# Side-chain replacements in a minibinder against a ribonuclease HI family protein

The starting design is a 69-residue minibinder whose two helices, joined by a loop, both lie against the target, a ribonuclease HI family protein from Planctomycetota (possibly a single domain of it). All complexes described here are computer models, and every binding outcome is a prediction drawn from them rather than a measurement.

Target sequence: MRSSRPAFRADVGHVIIAHFDGSCDPNPGGRCAFGFVVRKDGRILHEGRGLAAPPGPGATNNVAEYTGCIRALEWLRYENRREPIVLRGDSELILKQIQGVYKVKSPLLAPLYWRVRELLPEFTALRLEWIPREQNADADRLASSAL

Starting design: DIEKKVEELFSQYTKPFDREKEEYKRYYVENLGYSEKEVEAQFKESYEFLRFYARTYIEELLKEEKKKQ

Modelled complex:
Amino acid sequence: MRSSRPAFRADVGHVIIAHFDGSCDPNPGGRCAFGFVVRKDGRILHEGRGLAAPPGPGATNNVAEYTGCIRALEWLRYENRREPIVLRGDSELILKQIQGVYKVKSPLLAPLYWRVRELLPEFTALRLEWIPREQNADADRLASSAL
Amino acid sequence: DIEKKVEELFSQYTKPFDREKEEYKRYYVENLGYSEKEVEAQFKESYEFLRFYARTYIEELLKEEKKKQ
């Protein structure tokens, strides 16, 4: 969540902005998919999508959301992007877990959470940002198209 | 080849959590009412998700390398 105005401006040039999302249909138990999109200077650098989990009892929206976050971070790491990064998602729960505000109370999510926490220090200038679902349509479309 | 790459990446995903696993298990069992068996089953299921992620990631990397060439 962005709680204060800024010193930080959305119009800073050469910032990478990434969005991620995940969904599961039905939730829980169904096919889970992720999507993410990476932009710089208004241009799409990459779109990722795919299945996040096979159907099963642990297949949930939260698992899919974590998958989208992991895959975006892994792509950014693989490309060795050095620009400042804003990584956006629409799940307040997941972002607050990653930010350390919420404890991860689900053993199912703990390994996924840890994967994110292991990836984050590899980035020198990355900020996590919550956005309303209505502002995450491109990542949602990518996730939905992989269902 | 693909299977070898997938297993190597899966190991990278799980090794760091394996070092922390017992502390997490203790937290869940002592504070949140889980049994050890329940926690281990859920960790295992999450590991299967990480294996699935490793496979799809390797497949995407190979696809992207082809595009760049």

The binder's first helix follows the target from Lys105 to Glu118, with Phe17 and Tyr24 against target Ala110 and Trp114. The second helix covers target Pro107, Leu108 and Pro111, then passes the Ala52–Pro54 loop and the helix bearing Thr67 and Arg71. Each mutant is made from the running best, initially the starting design, and compared with it.

## The helix face from target Thr67 to Tyr78

The mutant combining Tyr13Phe, Pro16Leu, Tyr57Phe and Lys68Met is predicted to bind far worse and is set aside. In the starting design, binder Tyr13 hydrogen-bonds to target Glu74, Pro16 rests on target Glu118 and Tyr57 on target Arg71, while Lys68 has no steady partner. Two hydroxyls are removed and a bulkier residue replaces the proline, but the mutant cannot be placed reliably, so the cause is unresolved.

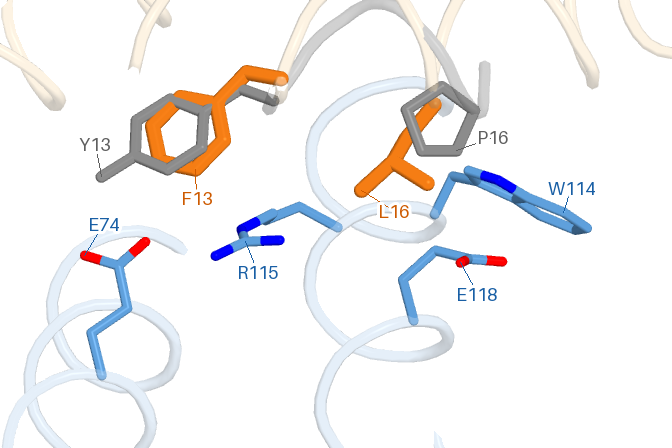
Tyr13Phe and Pro16Leu, laid onto the earlier pose, with old side chains in gray, new ones in orange and target Glu74, Trp114, Arg115 and Glu118 in blue. Each close-up shows one of several predicted models, with close polar atoms joined by dashes; the description keeps to bonds found in a majority of the models.

Leu61Trp alone ranks far better and becomes the running best. The leucine has no steady contact, whereas the larger indole just reaches target Tyr78. Elsewhere, binder Tyr24 gains a hydrogen bond to target Trp114, Phe49 meets target Leu112 and Leu50 meets target Arg115, while Tyr28 leaves target Ala110. The light touch on Tyr78 hardly explains so large a gain, and a resettling of the wider interface may contribute.

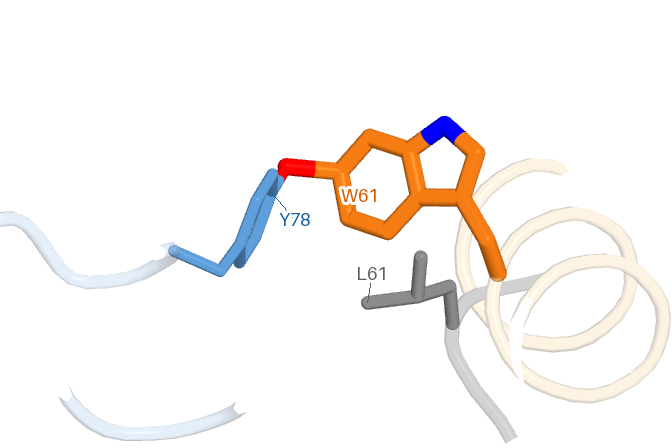
Leu61Trp beside target Tyr78.

Together, Gln12Glu, Tyr13Glu, Glu45Asp and Tyr53Asn are computed to be highly unfavorable, and no dependable complex emerges. In the running best, binder Tyr53 hydrogen-bonds to target Thr67 and lies against Ile70, Arg71 and Leu112. Asparagine would cover less of this largely nonpolar patch, and Glu13 would put a negative charge beside target Glu74. Either is a plausible cause, though neither is isolated.

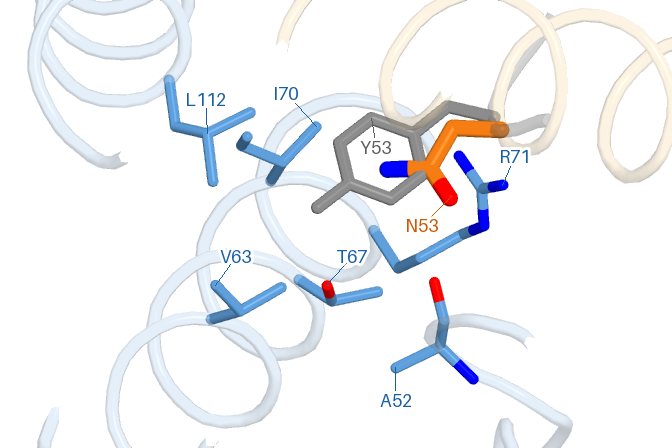
Tyr53Asn, laid onto the earlier pose, with target Thr67, Ile70, Arg71 and Leu112.

With Ser46Gly, Tyr53Ile, Thr56Gln and Tyr57Leu, the design is predicted to bind better, and all four are carried forward into the new running best. Binder Ile53 gives up the tyrosine's hydrogen bonds but keeps nonpolar contact with target Thr67 and Ile70. Leu57 settles against target Arg71 and Glu74, which the tyrosine only grazed. Gln56, longer than threonine, hydrogen-bonds to Arg71 and the target Leu51 backbone, and binder Glu60 gains a salt bridge to Arg71. Gly46 loses the serine's hydrogen bond to the target Leu108 backbone. A better fit around Arg71 may outweigh the losses, but the credit belongs to the group.

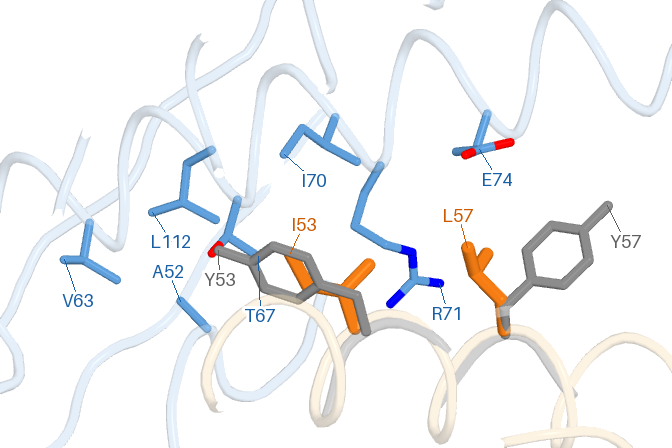
Tyr53Ile and Tyr57Leu with target Thr67, Ile70, Arg71, Glu74 and Leu112.

## Around target Pro107, Leu108 and Pro111

Gln42Met ranks about the same and is not kept. The binder's glutamine hydrogen-bonds to the target Leu108 backbone and lies against Pro107 and Leu108. Methionine retains only the nonpolar contacts, suggesting that the hydrogen bond is dispensable.

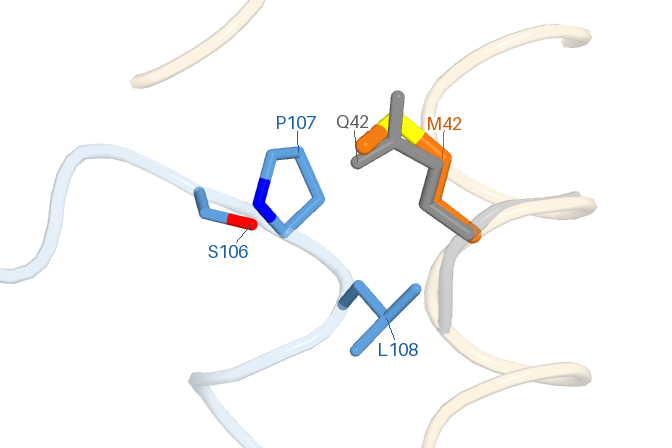
Gln42Met with target Ser106, Pro107 and Leu108.

Tyr47Lys also leaves predicted binding essentially unchanged, so the tyrosine stays. Both side chains rest on target Pro111, where the methylene groups of lysine can apparently stand in for a ring.

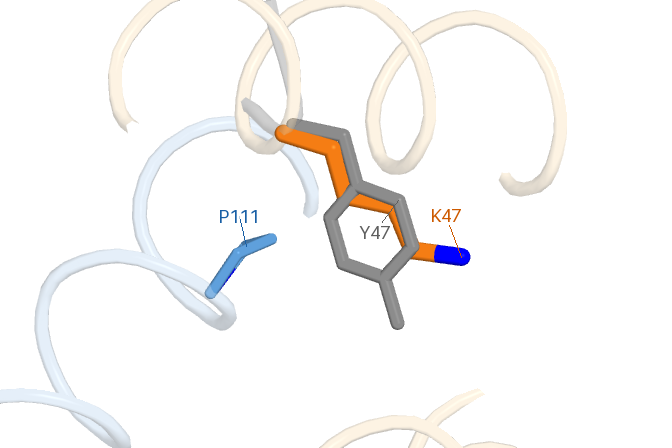
Tyr47Lys against target Pro111.

Gln42Thr is computed to be neutral and is not adopted. Threonine keeps contact with target Pro107 and Leu108 without the backbone hydrogen bond. Binder Val39 slips off Pro107, while Tyr28 gains a hydrogen bond to the target Ser106 backbone. Position 42 thus seems to accept short and long side chains alike.

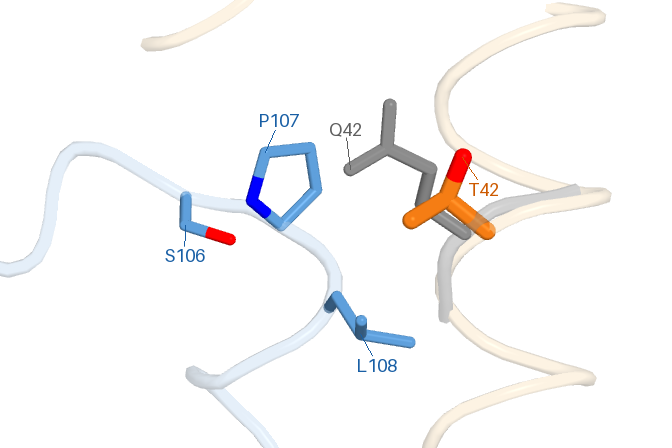
Gln42Thr with target Ser106, Pro107 and Leu108.

## The loop from target Lys103 to Ser106

The mutant carrying Gln12Ser, Tyr28Phe, Glu45Asp and Ile53Val is level with the running best by the score and does not displace it. Binder Phe28 lacks the tyrosine's hydrogen bond to the target Val104 backbone, yet still covers Lys105, Ser106 and Pro107 and adds Ala110. The ring therefore appears more important than its hydroxyl. Asp45 stays on target Leu108, the smaller Val53 only brushes target Thr67, Ile70 and Arg71, and position 12 has no steady contact in either form.

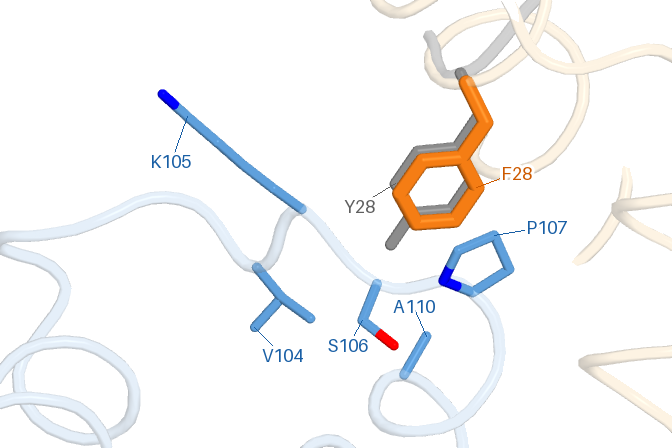
Tyr28Phe with target Val104, Lys105, Ser106, Pro107 and Ala110.

Tyr27Arg, Tyr28Thr, Tyr34His and Leu57Ala together rank far worse, and the binder's placement becomes uncertain. Threonine would cover much less of the loop than the ring at binder position 28, and Arg27 would bring positive charge near target Lys103 and Lys105. Tyr34, on target Pro107, and Leu57, on target Arg71 and Glu74, also give way to smaller residues. Lost surface is a reasonable explanation, but it cannot be assigned to one site.

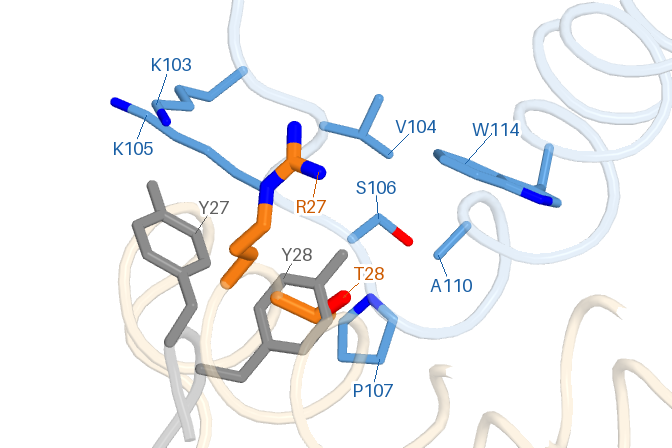
Tyr28Thr and Tyr27Arg, laid onto the earlier pose, with target Lys103, Val104, Lys105, Ser106 and Pro107.

## Near target Trp114 and the Ala52–Pro54 loop

Glu20Lys is predicted to bind about equally well and is not retained. Either binder side chain lies against target Trp114. Since reversing the charge has little effect, the contact probably depends on the aliphatic portion that both share.

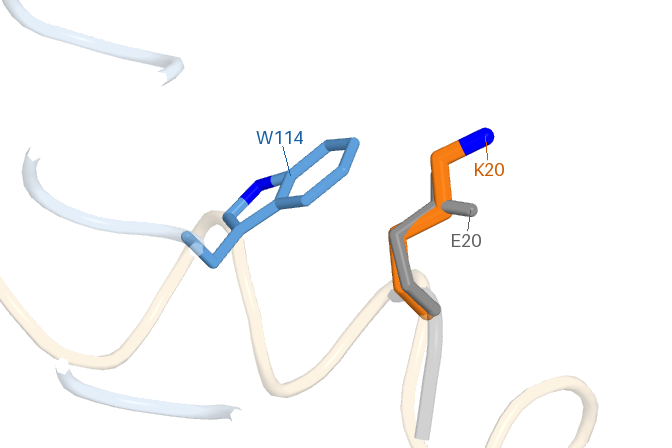
Glu20Lys against target Trp114.

Combining Gln12Glu, Pro16Gly, Phe43Leu and Phe49Val makes no clear difference to the ranking, and the running best stands. Binder Val49 gives up the phenylalanine's contacts with target Ala53, Pro54, Gly58 and Leu108, but keeps Val63 and adds Leu112. Leu43 holds target Pro107 and reaches Pro111, while Glu12 and Gly16 only skim target Glu118. Smaller nonpolar residues appear adequate at 43 and 49 in this combination.

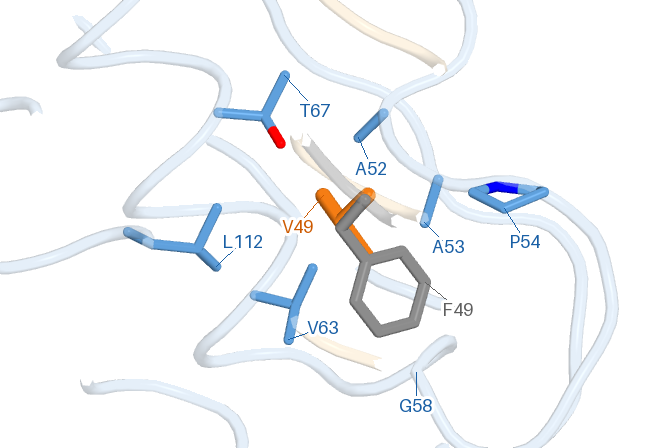
Phe49Val with target Ala53, Pro54, Gly58, Val63 and Leu112.

## Contacts along both binder helices

The set Tyr13Leu, Val39Ala, Glu45Asn and Gly46Ala is far inferior by the score and yields no trustworthy binding mode. Leucine removes the ring that binder Tyr13 lays against target Glu74 and Arg115, and Ala39 offers less to target Pro107. Ala46 adds a methyl near target Leu108 and Pro111, although serine fits there in earlier designs, so simple crowding is a doubtful explanation. The individual effects cannot be separated.

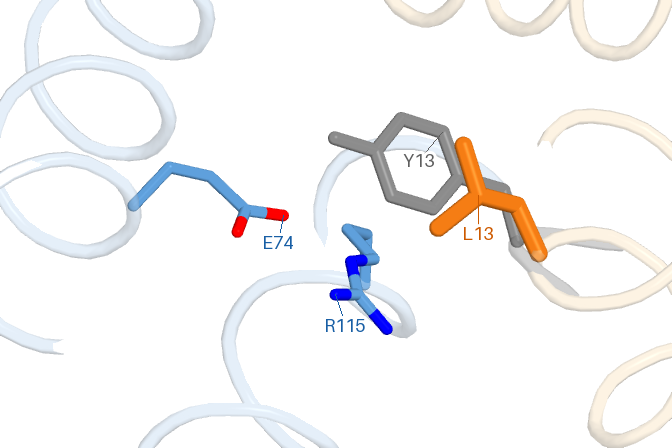
Tyr13Leu, laid onto the earlier pose, with target Glu74 and Arg115.

Tyr27Glu, Gln42Asn, Tyr47Phe and Leu57Trp are jointly predicted to bind far worse. Several new contacts form nonetheless: binder Glu27 makes a salt bridge with target Lys103, Phe47 reaches target Trp114, and Trp61 hydrogen-bonds to target Tyr78. However, Trp57 leaves the leucine's place on target Arg71 for Trp75 and Tyr78, keeping Glu74. Binder Phe17 and Tyr24 also lose target Ala110, and Glu20 loses Trp114. The bulky indole may shift the binder and loosen its first helix, though it is not tested alone.

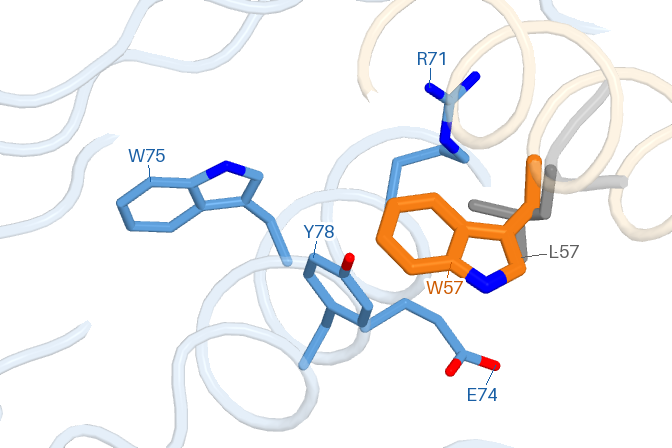
Leu57Trp with target Arg71, Glu74, Trp75 and Tyr78.

On its own, Phe49Val is computed to be neither favorable nor unfavorable, and it is not kept. The binder's valine again trades the broad reach of the ring for contact with target Val63 and Leu112, while binder Glu45 picks up target Pro57 and Tyr27 picks up target Lys103. This isolates what the earlier combination suggests: position 49 does not need an aromatic residue.

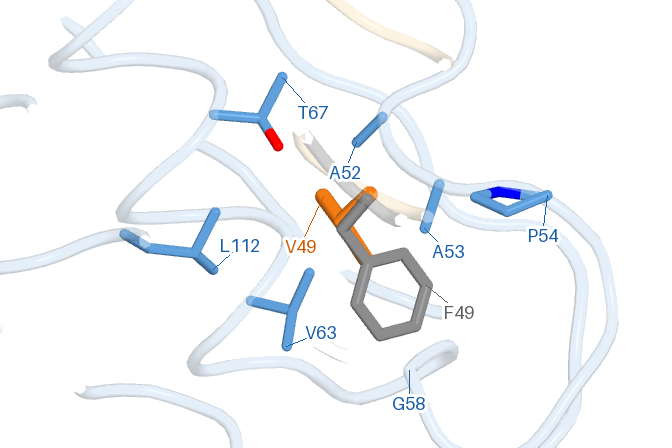
Phe49Val alone, with target Ala53, Pro54, Gly58, Val63 and Leu112.

The mutant with Tyr28Asp, Gln42Ile, Tyr47Trp and Leu57Trp ranks far worse, with no reliable pose to inspect. Aspartate replaces the binder ring covering target Lys105 to Pro107 with a short, charged group, and Trp57 again puts bulk beside target Arg71 and Glu74. These are likelier causes than the replacements at 42 and 47, positions that tolerate other residues, but this remains an inference.

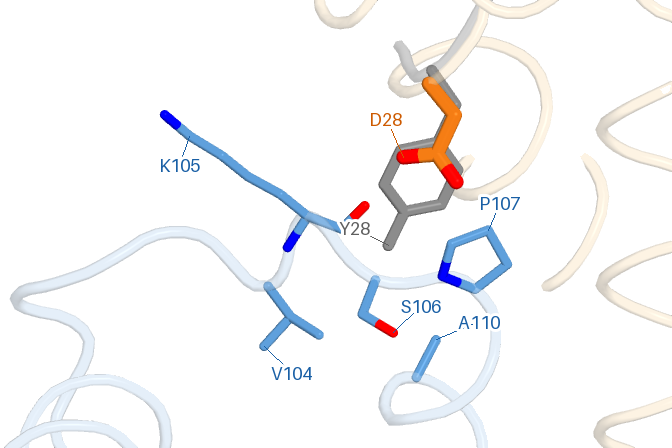
Tyr28Asp, laid onto the earlier pose, with target Val104, Lys105, Ser106, Pro107 and Ala110.

Tyr13Phe, Leu32Val, Gln42Met and Glu45Gln together leave predicted binding much as it is and are not carried forward. Binder Phe13 stays against target Glu74 and Arg115 without the hydrogen bond, so the lost hydroxyl is unlikely by itself to explain the first mutant's result. Val32 nearly withdraws from target Lys105, while Met42 and Gln45 both maintain contact with target Leu108.

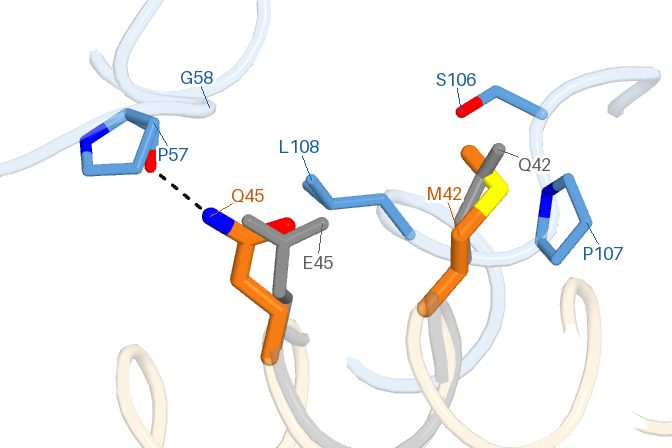
Gln42Met and Glu45Gln with target Pro57, Gly58, Ser106, Pro107 and Leu108.

In combination, Tyr13Pro, Phe17Tyr, Tyr34Arg and Leu50Phe are computed to be strongly unfavorable, and the complex cannot be modeled with confidence. Proline removes the ring at binder position 13 and may distort the first helix. Tyr17 adds a hydroxyl where phenylalanine meets target Ala110, Pro111 and Trp114, and Arg34 puts a charge by target Pro107. Phe50 may crowd the leucine's site among target Pro111, Leu112 and Arg115. Any of these could contribute.

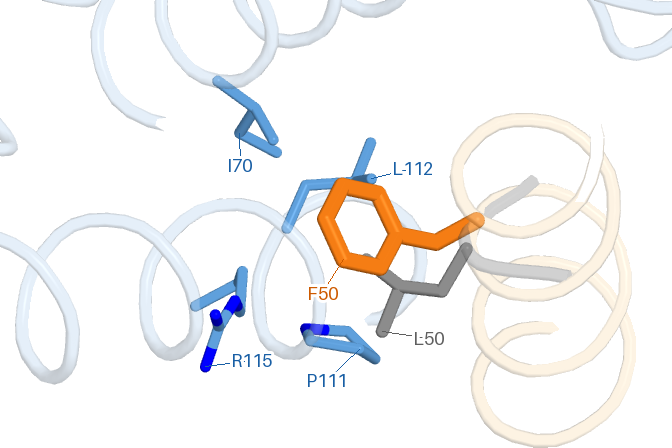
Leu50Phe, laid onto the earlier pose, with target Ile70, Pro111, Leu112 and Arg115.

## The resulting design

The best design overall carries Ser46Gly, Tyr53Ile, Thr56Gln, Tyr57Leu and Leu61Trp, all in the second helix. It is predicted to bind far better than the starting design, and its interface is modeled with confidence.

Final sequence: DIEKKVEELFSQYTKPFDREKEEYKRYYVENLGYSEKEVEAQFKEGYEFLRFIARQLIEEWLKEEKKKQ

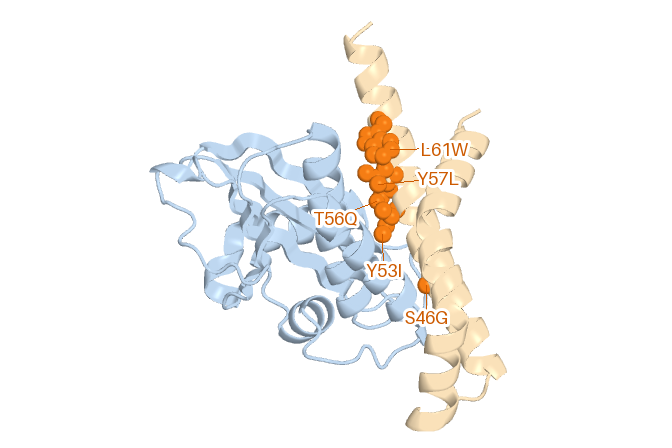
The whole final complex, with the target in pale blue, the binder in pale orange and side chains that differ from the start as orange spheres.

## What the predictions favor

The predictions favor broad nonpolar coverage of the target from Pro107 to Arg115, supplied by binder residues including Phe17, Tyr24, Tyr34, Phe43 and Leu50. They also favor aromatic rings at binder position 13, against target Glu74 and Arg115, and position 28, against target Lys105 to Pro107. Phenylalanine serves in place of tyrosine at either site, whereas every nonaromatic replacement there belongs to a mutant that ranks far worse, always alongside other changes.

Along the target's Thr67–Tyr78 helix, the clearest preference is for tryptophan at binder position 61, the only gain traced to a single replacement. Moderate aliphatic side chains at 53 and 57 are favored as part of a group with Gly46 and Gln56, an arrangement in which Gln56 and Glu60 act as polar partners for target Arg71.

Binder positions 20, 42, 47 and 49 accept quite different side chains with little predicted effect, and the hydrogen bonds made by Tyr13, Tyr28 and Gln42 each appear dispensable. On the evidence of combined replacements, the changes to avoid are removing the rings at 13 or 28, placing asparagine at 53, and exchanging Leu57 for alanine or tryptophan. New contacts at the edges are not enough to improve predicted binding when the first helix loses contact with target Ala110 and Trp114.